Fitting a minibinder to a bacterial dehydratase

How do you cover a surface that is part oily and part polar? The site we are looking at mixes proline-rich loops, a hydrophobic stretch of helix and a strand with backbone groups available for hydrogen bonding. A binder has to bury the nonpolar side chains while making up for the water it takes away from their polar neighbours.

Our target is a dehydratase from Pseudomonadota, possibly a single domain of it: MDFVVPHDHPSLPGHFPGHPVVPGVVVLDHVLQAVEAVHGACGPLRLPQVKFLQPLLPGQPARVELDGAAPRWRFRVRRGEELLVSGDLVAEAAP

We start from a minibinder of 90 residues: GYSEAEIERLVEEFLESLRRFARLLKSRFAIGSAEELVRFMANDYGWFFDAAFAELLKDAEDPENKEGIAIYKKLKVAAGREMIKMLENQ

Predicted starting complex, target first:
């Protein structure tokens, strides 16, 4: 699932003078949107592992890649071929 | 350079973003404790500050980069204090 964080995104003020960087939480929100697009609405998700490897800048195209299926997904966020973020998502059992 | 008032505004904007992060984590993720919440936030912001410092340290003697380093240190201290408050409110 592709996304771009615009230069005027409301999370960017305060992140940082002269060097705008997308906060990691904004990237994770796009990961959740990708899970919901594939799986539909989910109960609470756990993040047993997240690695933030490289920053995402405003205006840079990024892509969420998901592997697996409920209750466990592995996700990666890439900018072209570069891996920016990776981790696991686990749905809490509550059916 | 940045005035004192501008630096104060930058710190407050950063703290507002950090509080939004905490709310998002709590609303979208199963967070079992304040300790778990702070662990996620420290992971994100720890890496983020390291990347920002690495860029400025490429030319640490440049006056603008020295100012940036000082501002980023203030932001890191502010983030730590806010996370401590989150732990204390449990």
């Amino acid at each position: 699932m592709d996304f771009v964080v615009p230069h005027d995104h409301p999370s960017l003020p305060g992140h940082f003078p002269g060097h705008p960087v997308v906060p990691g939480v904004v990237v994770l929100d796009h990961v959740l949107q990708a899970v919901e697009a594939v799986h539909g609405a989910c109960g609470p998700l756990r993040l047993p592992q997240v690695k933030f490897l490289q920053p995402l800048l405003p205006g840079q195209p990024a892509r969420v890649e998901l592997d697996g299926a409920a209750p466990r997904w592995r996700f990666r966020v890439r900018r072209g071929e570069e891996l920016l973020v990776s981790g696991d998502l686990v749905a809490e059992a509550a059916p | 350079g940045y005035s004192e008032a501008e630096i104060e505004r930058l710190v407050e904007e950063f703290l507002e973003s950090l509080r939004r992060f905490a709310r998002l984590l709590k609303s979208r993720f199963a967070i079992g404790s304040a300790e778990e919440l702070v662990r996620f936030m420290a992971n994100d912001y720890g890496w983020f500050f390291d990347a920002a410092f690495a860029e400025l340290l490429k030319d640490a003697e440049d006056p603008e980069n020295k100012e940036g380093i000082a501002i980023y240190k203030k932001l890191k201290v502010a983030a730590g204090r806010e996370m401590i408050k989150m732990l204390e409110n449990q």

All structures and outcomes here come from computer prediction, with no assay behind them. Each variant is built on the best design so far, the current lead, and compared with it. Replacements are always in the binder.

We begin in the first helix with R20K, which ranks about the same as the starting design. The arginine only grazes the target's P10 and S11, and the lysine finds no lasting partner. The positive charge is preserved and there seems to be little contact to lose. We keep R20.

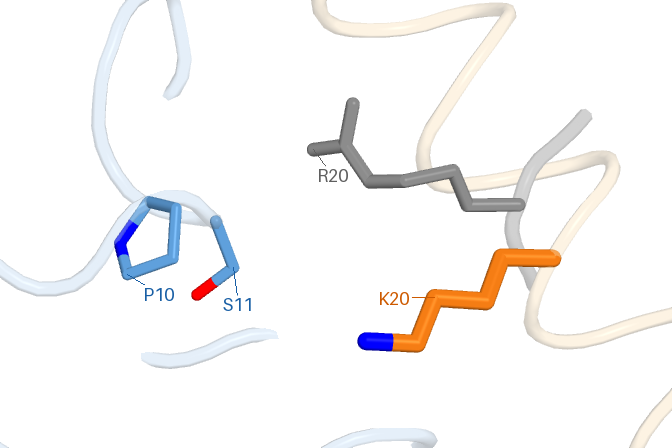
R20K beside target P10 and S11, with the old side chain in gray, the new one in orange and the target's residues in blue. Each close-up shows one of several predicted models, with close polar atoms joined by dashes; the description keeps to bonds found in a majority of the models.

F48I, in the second helix, is predicted to bind better. The phenylalanine lies against target H15, F16 and V21, while the isoleucine keeps F16 and V21 and trades H15 for P23. Other contacts shift too: binder S17 gains a hydrogen bond to the backbone of target P13, and binder N43 loses its bond to the backbone of target V50. A smaller, branched side chain may let this target loop settle more comfortably against the binder. This variant becomes the current lead.

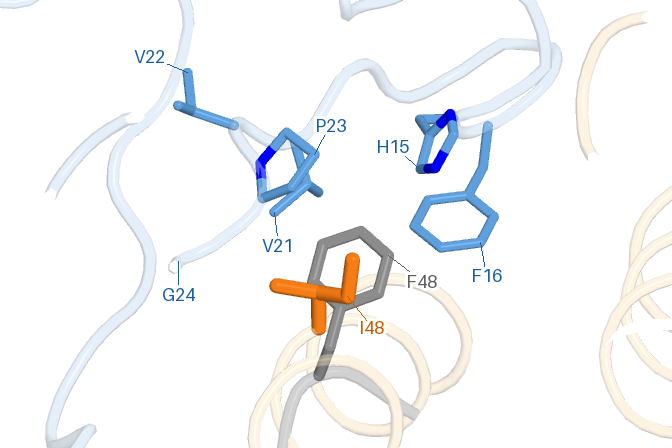
F48I with target H15, F16, V21 and P23.

With R20S, the design ranks worse. In the current lead, the arginine donates a hydrogen bond to the backbone of target P10, whereas serine makes no consistent contact. Serine can form hydrogen bonds, but it is probably too short to span this gap. The arginine stays.

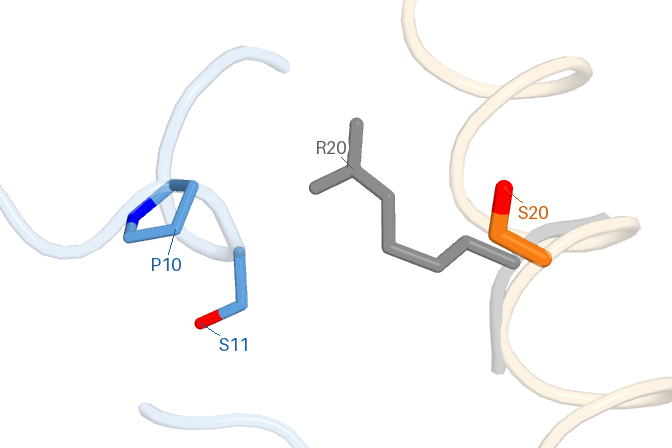
R20S near target P10 and S11.

Next come F49A and A52V in the second helix, a pair expected to reduce affinity. Binder F49 rests on target F16, and alanine gives up that contact. Valine at 52 still touches F16 and also reaches target H19, while the first helix loses its hydrogen bonds to the backbone of target P10 and P13. Removing an aromatic partner of F16 is a plausible cost, though we cannot separate the two replacements. Neither is kept.

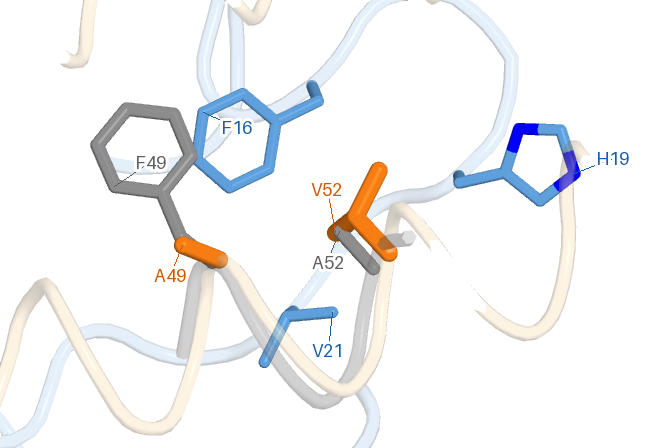
F49A and A52V with target F16, H19 and V21.

F40M, earlier in the same helix, ranks far worse. The phenylalanine sits against target L47 and V50. With methionine, the binder cannot be placed reliably on the target, so we have no new contacts to inspect. Perhaps a flexible chain supports this hydrophobic patch less well than a rigid ring, but that is a guess. We retain F40.

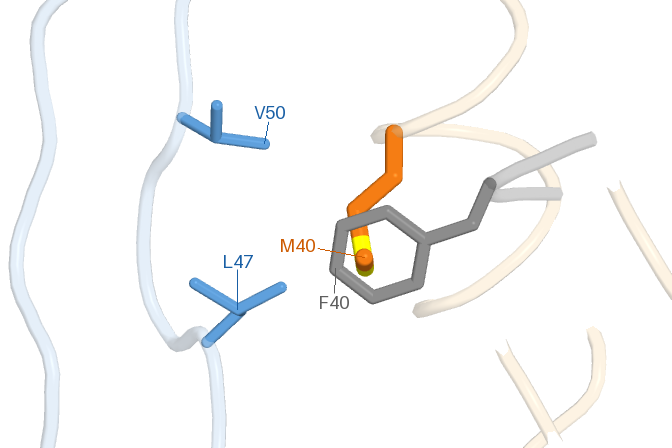
F40M with target L47 and V50.

Now take F21N in the first helix together with A52I in the second. This variant is expected to enhance affinity. Binder F21 spreads across target S11, H15, P23, V25 and V26, and the smaller asparagine touches just P23 and V25. Isoleucine at 52 keeps the contact with target F16 and adds H19. Nearby, binder F14 comes onto target F16, and binder R20 bonds to the backbone of target P13. The gain could reflect less crowding at 21, fuller packing at 52, or both. Both replacements go into the current lead.

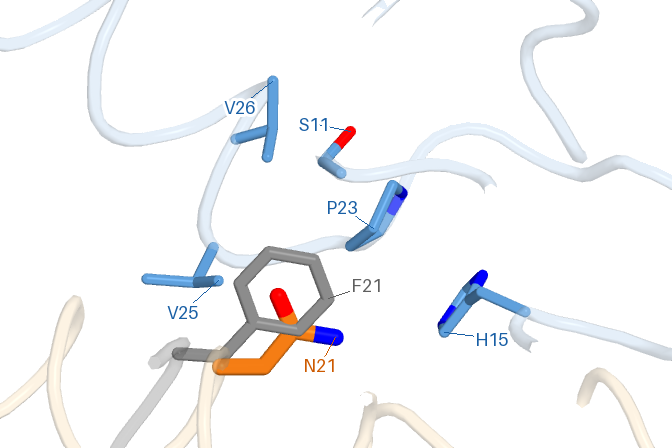
F21N among target S11, H15, P23, V25 and V26.

E13D, in the first helix, leaves predicted binding essentially unchanged. Glutamate and aspartate both merely brush target P13 and G14, so shortening this acidic side chain appears to matter little. The lead keeps E13.

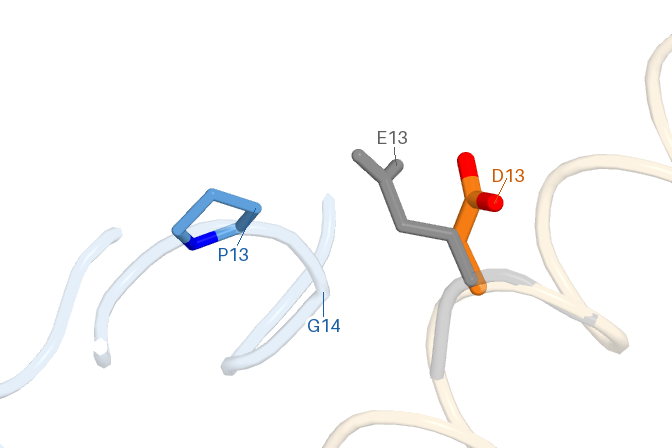
E13D beside target P13 and G14.

One helical turn along, S17L is predicted to bind far worse. The serine nestles against target G14, whereas leucine lies against S11 and H15. Binder R20 switches its backbone partner from target P13 to P10, and binder L75 loses touch with target P17. Glycine lets a neighbouring helix come very close, and leucine's bulk probably disturbs that fit, even though it finds contacts of its own. Serine stays.

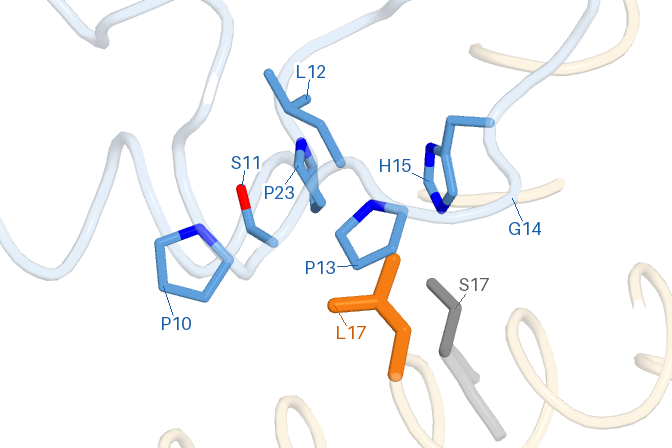
S17L with the target loop from P10 to H15, and target P23.

Combining F40I with Y72T, in the third helix, gives a variant that ranks worse. Binder F40 now touches target V25, L28, L47 and F52, and isoleucine reaches only L47 and V50. Binder Y72 leans on target F16 and hydrogen bonds to H19 and the backbone of P17, all of which threonine loses. Threonine has a hydroxyl too, but presumably lacks the reach to use it here. Either replacement could contribute, and both are dropped.

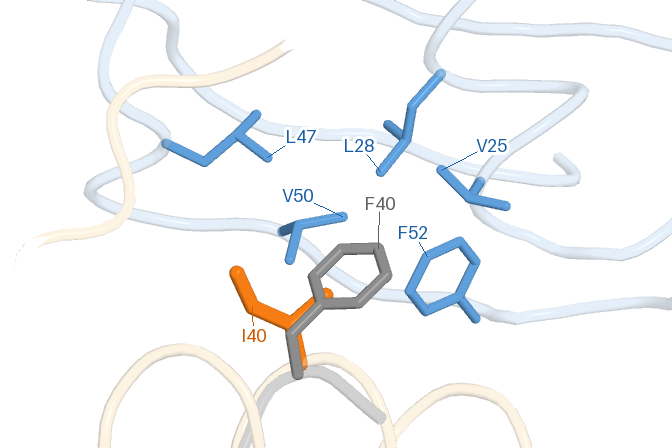
F40I with target V25, L28, L47, V50 and F52.

Back in the first helix, L24F ranks level with the current lead. Leucine contacts V25 on the target's helix, and phenylalanine extends that to V26 and D29. Touching more of the target brings no predicted benefit here, perhaps because a charged aspartate is a poor partner for a nonpolar ring. We stay with leucine.

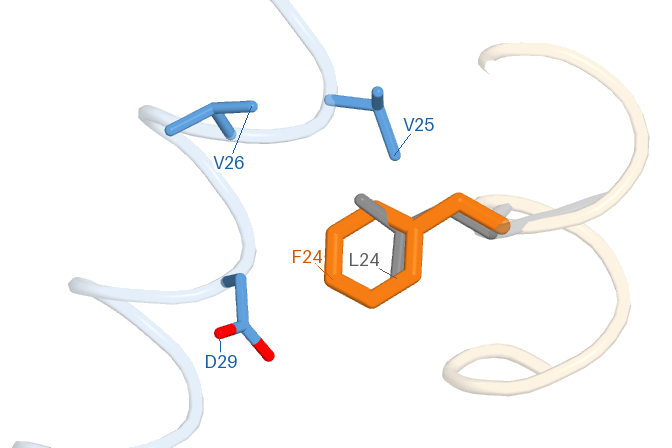
L24F beside target V25, V26 and D29.

G32K, in the loop between the first two helices, is expected to leave affinity about where it is. Glycine has no regular partner on the target. Lysine forms a salt bridge with target E92, but also lies against the positively charged target R46. Attraction and repulsion may roughly cancel, and the glycine remains.

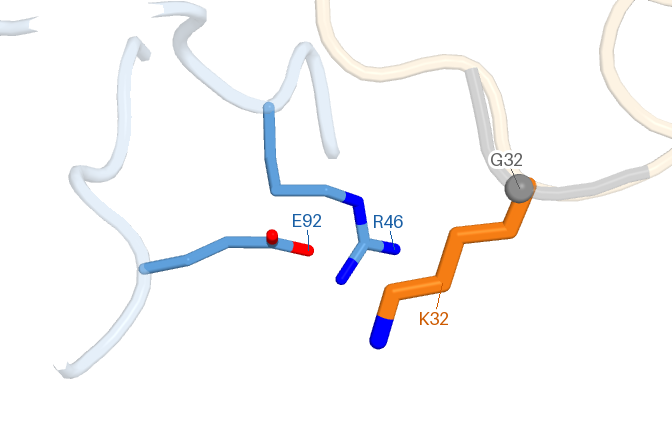
G32K with target R46 and E92.

The pair E13D and D44N is predicted to bind worse. Position 13 remains marginal, just skimming target G14. At 44, in the second helix, both aspartate and asparagine hydrogen bond to the backbone of target G24 and touch F52. Elsewhere, binder F40 loses contact with target L47, and binder N43 with target F52. Since E13D alone is neutral on this same lead, D44N is the likelier cause. Its own contacts do not explain why, although a charged carboxylate generally accepts a stronger hydrogen bond than an amide does. We keep neither replacement.

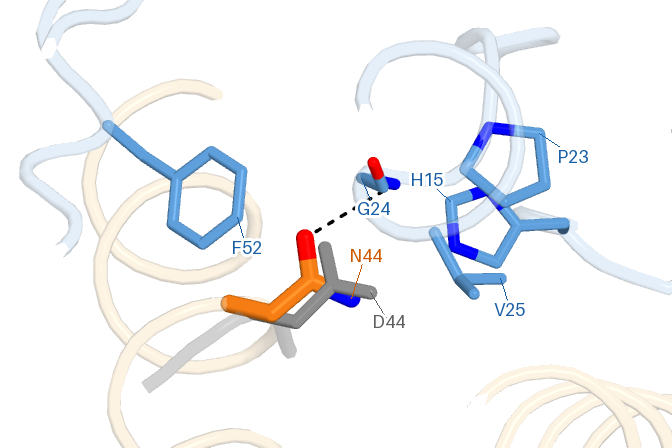
D44N with target H15, P23, G24, V25 and F52.

W47T, also in the second helix, ranks far better. Tryptophan lies across target F52, Q54 and P55. Threonine sits against F52, L53 and Q54 and makes a hydrogen bond to the backbone of F52. Binder N43 moves its own hydrogen bond from target V50 to the F52 backbone, and binder F40 picks up target G24 and V50 while letting go of V25. A reasonable reading is that a small polar side chain lets the helix seat against the target's strand and satisfy its backbone. This variant is now the current lead.

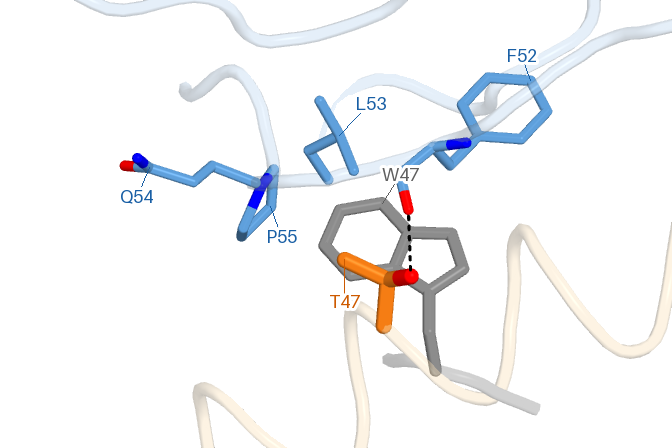
W47T alongside target F52, L53, Q54 and P55.

Next door, I48W is expected to reduce affinity sharply. Isoleucine touches target F16 and V21, and tryptophan adds H15 and P55. Meanwhile, binder F14 parts from target P17, and binder F40 from target V50. The large indole may wedge the surfaces apart, which would agree with the earlier preference for isoleucine over phenylalanine. I48 stays.

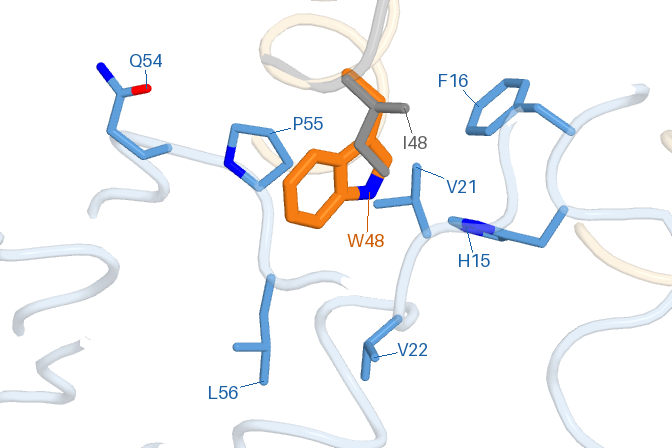
I48W among target H15, F16, V21, Q54 and P55.

F40I on its own ranks about the same as the current lead. The ring contacts target G24, L28, L47, V50 and F52. Isoleucine retains L47 and V50, which seems to be enough. That points toward Y72T as the costly half of the earlier pair, with the caution that the lead has since acquired W47T. The replacement is not carried forward.

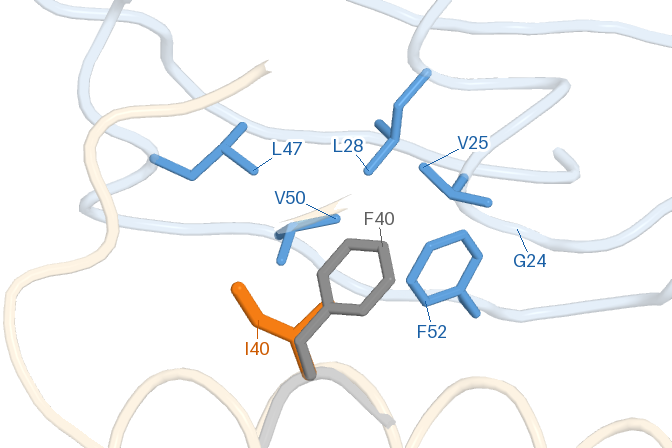
F40I with target G24, L28, L47, V50 and F52.

For F40Y, predicted binding is again little changed. Tyrosine keeps the contacts with target L47 and V50 and adds a hydrogen bond to the L47 backbone, but gives up G24, L28 and F52. As with isoleucine, binder R20 loses its bond to target P13. The new hydrogen bond may simply offset these losses, and we keep phenylalanine.

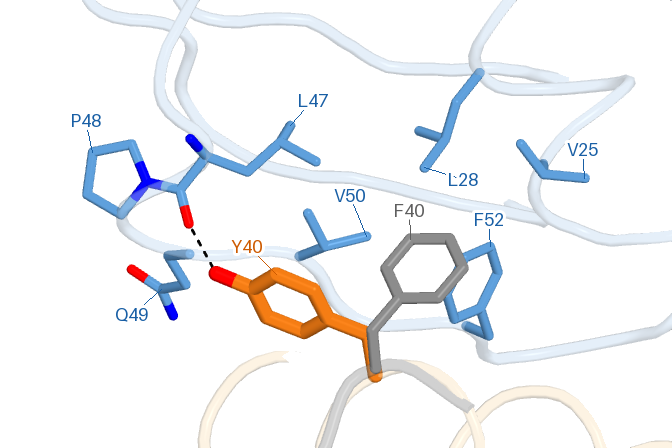
F40Y with target L28, L47, V50 and F52.

F40I together with I48H also ranks on a par with the current lead. Isoleucine at 40 now touches only target V50. Histidine at 48 keeps target F16 and V21 and adds H15 and P55, just as tryptophan does. That suggests tryptophan's penalty comes from its bulk more than from which residues it meets. Neither replacement is adopted.

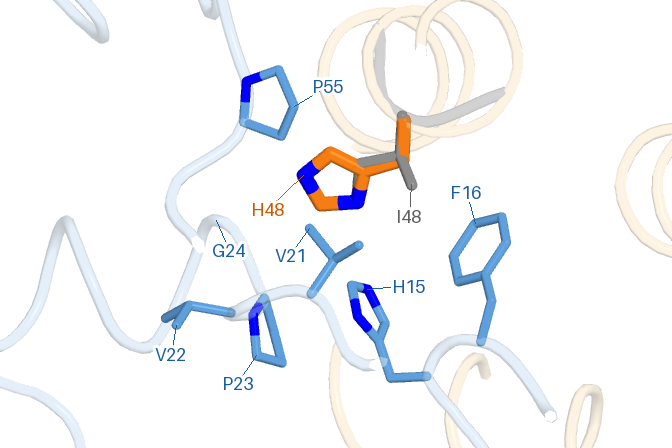
I48H among target H15, F16, V21 and P55.

The best design overall therefore carries F21N, W47T, F48I and A52I. It is predicted to bind far better than the start, and its interface is modelled with confidence.

Here is its sequence: GYSEAEIERLVEEFLESLRRNARLLKSRFAIGSAEELVRFMANDYGTIFDAIFAELLKDAEDPENKEGIAIYKKLKVAAGREMIKMLENQ

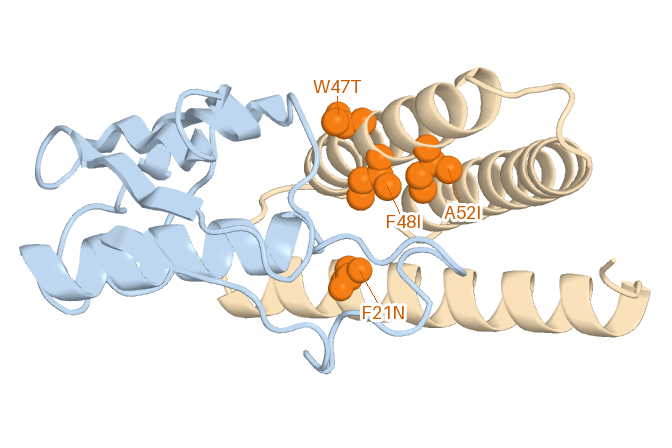
The whole final complex, with the target in pale blue, the binder in pale orange and the side chains that differ from the start as orange spheres.

So what does this target want? Along its strand at F52, the predictions favor a small hydrogen-bonding side chain, threonine, at binder position 47, with binder N43 bonding to the same backbone. They also appear to favor aspartate at 44, facing target G24. Position 40 covers target L47 and V50, and once T47 is present, phenylalanine, tyrosine and isoleucine serve about equally.

Around target F16, the favored designs supply a hydrophobic cradle of binder F14, Y45, I48, F49 and I52, with Y72 adding hydrogen bonds to the same loop. In the first helix they have a small serine at 17 against target G14, a long arginine at 20 that reaches the loop's backbone, and asparagine at 21. The evidence for positions 21, 49, 52 and 72 comes only from paired replacements, while the changes tried at 13, 24 and 32 make little difference.

The predictions argue against leucine at 17, serine at 20, methionine at 40, tryptophan at 47, and phenylalanine or tryptophan at 48, and probably against trimming F49 or Y72. Where the binder runs close to the target's backbone, they favor compact side chains that fit the space over larger ones that touch more of the surface.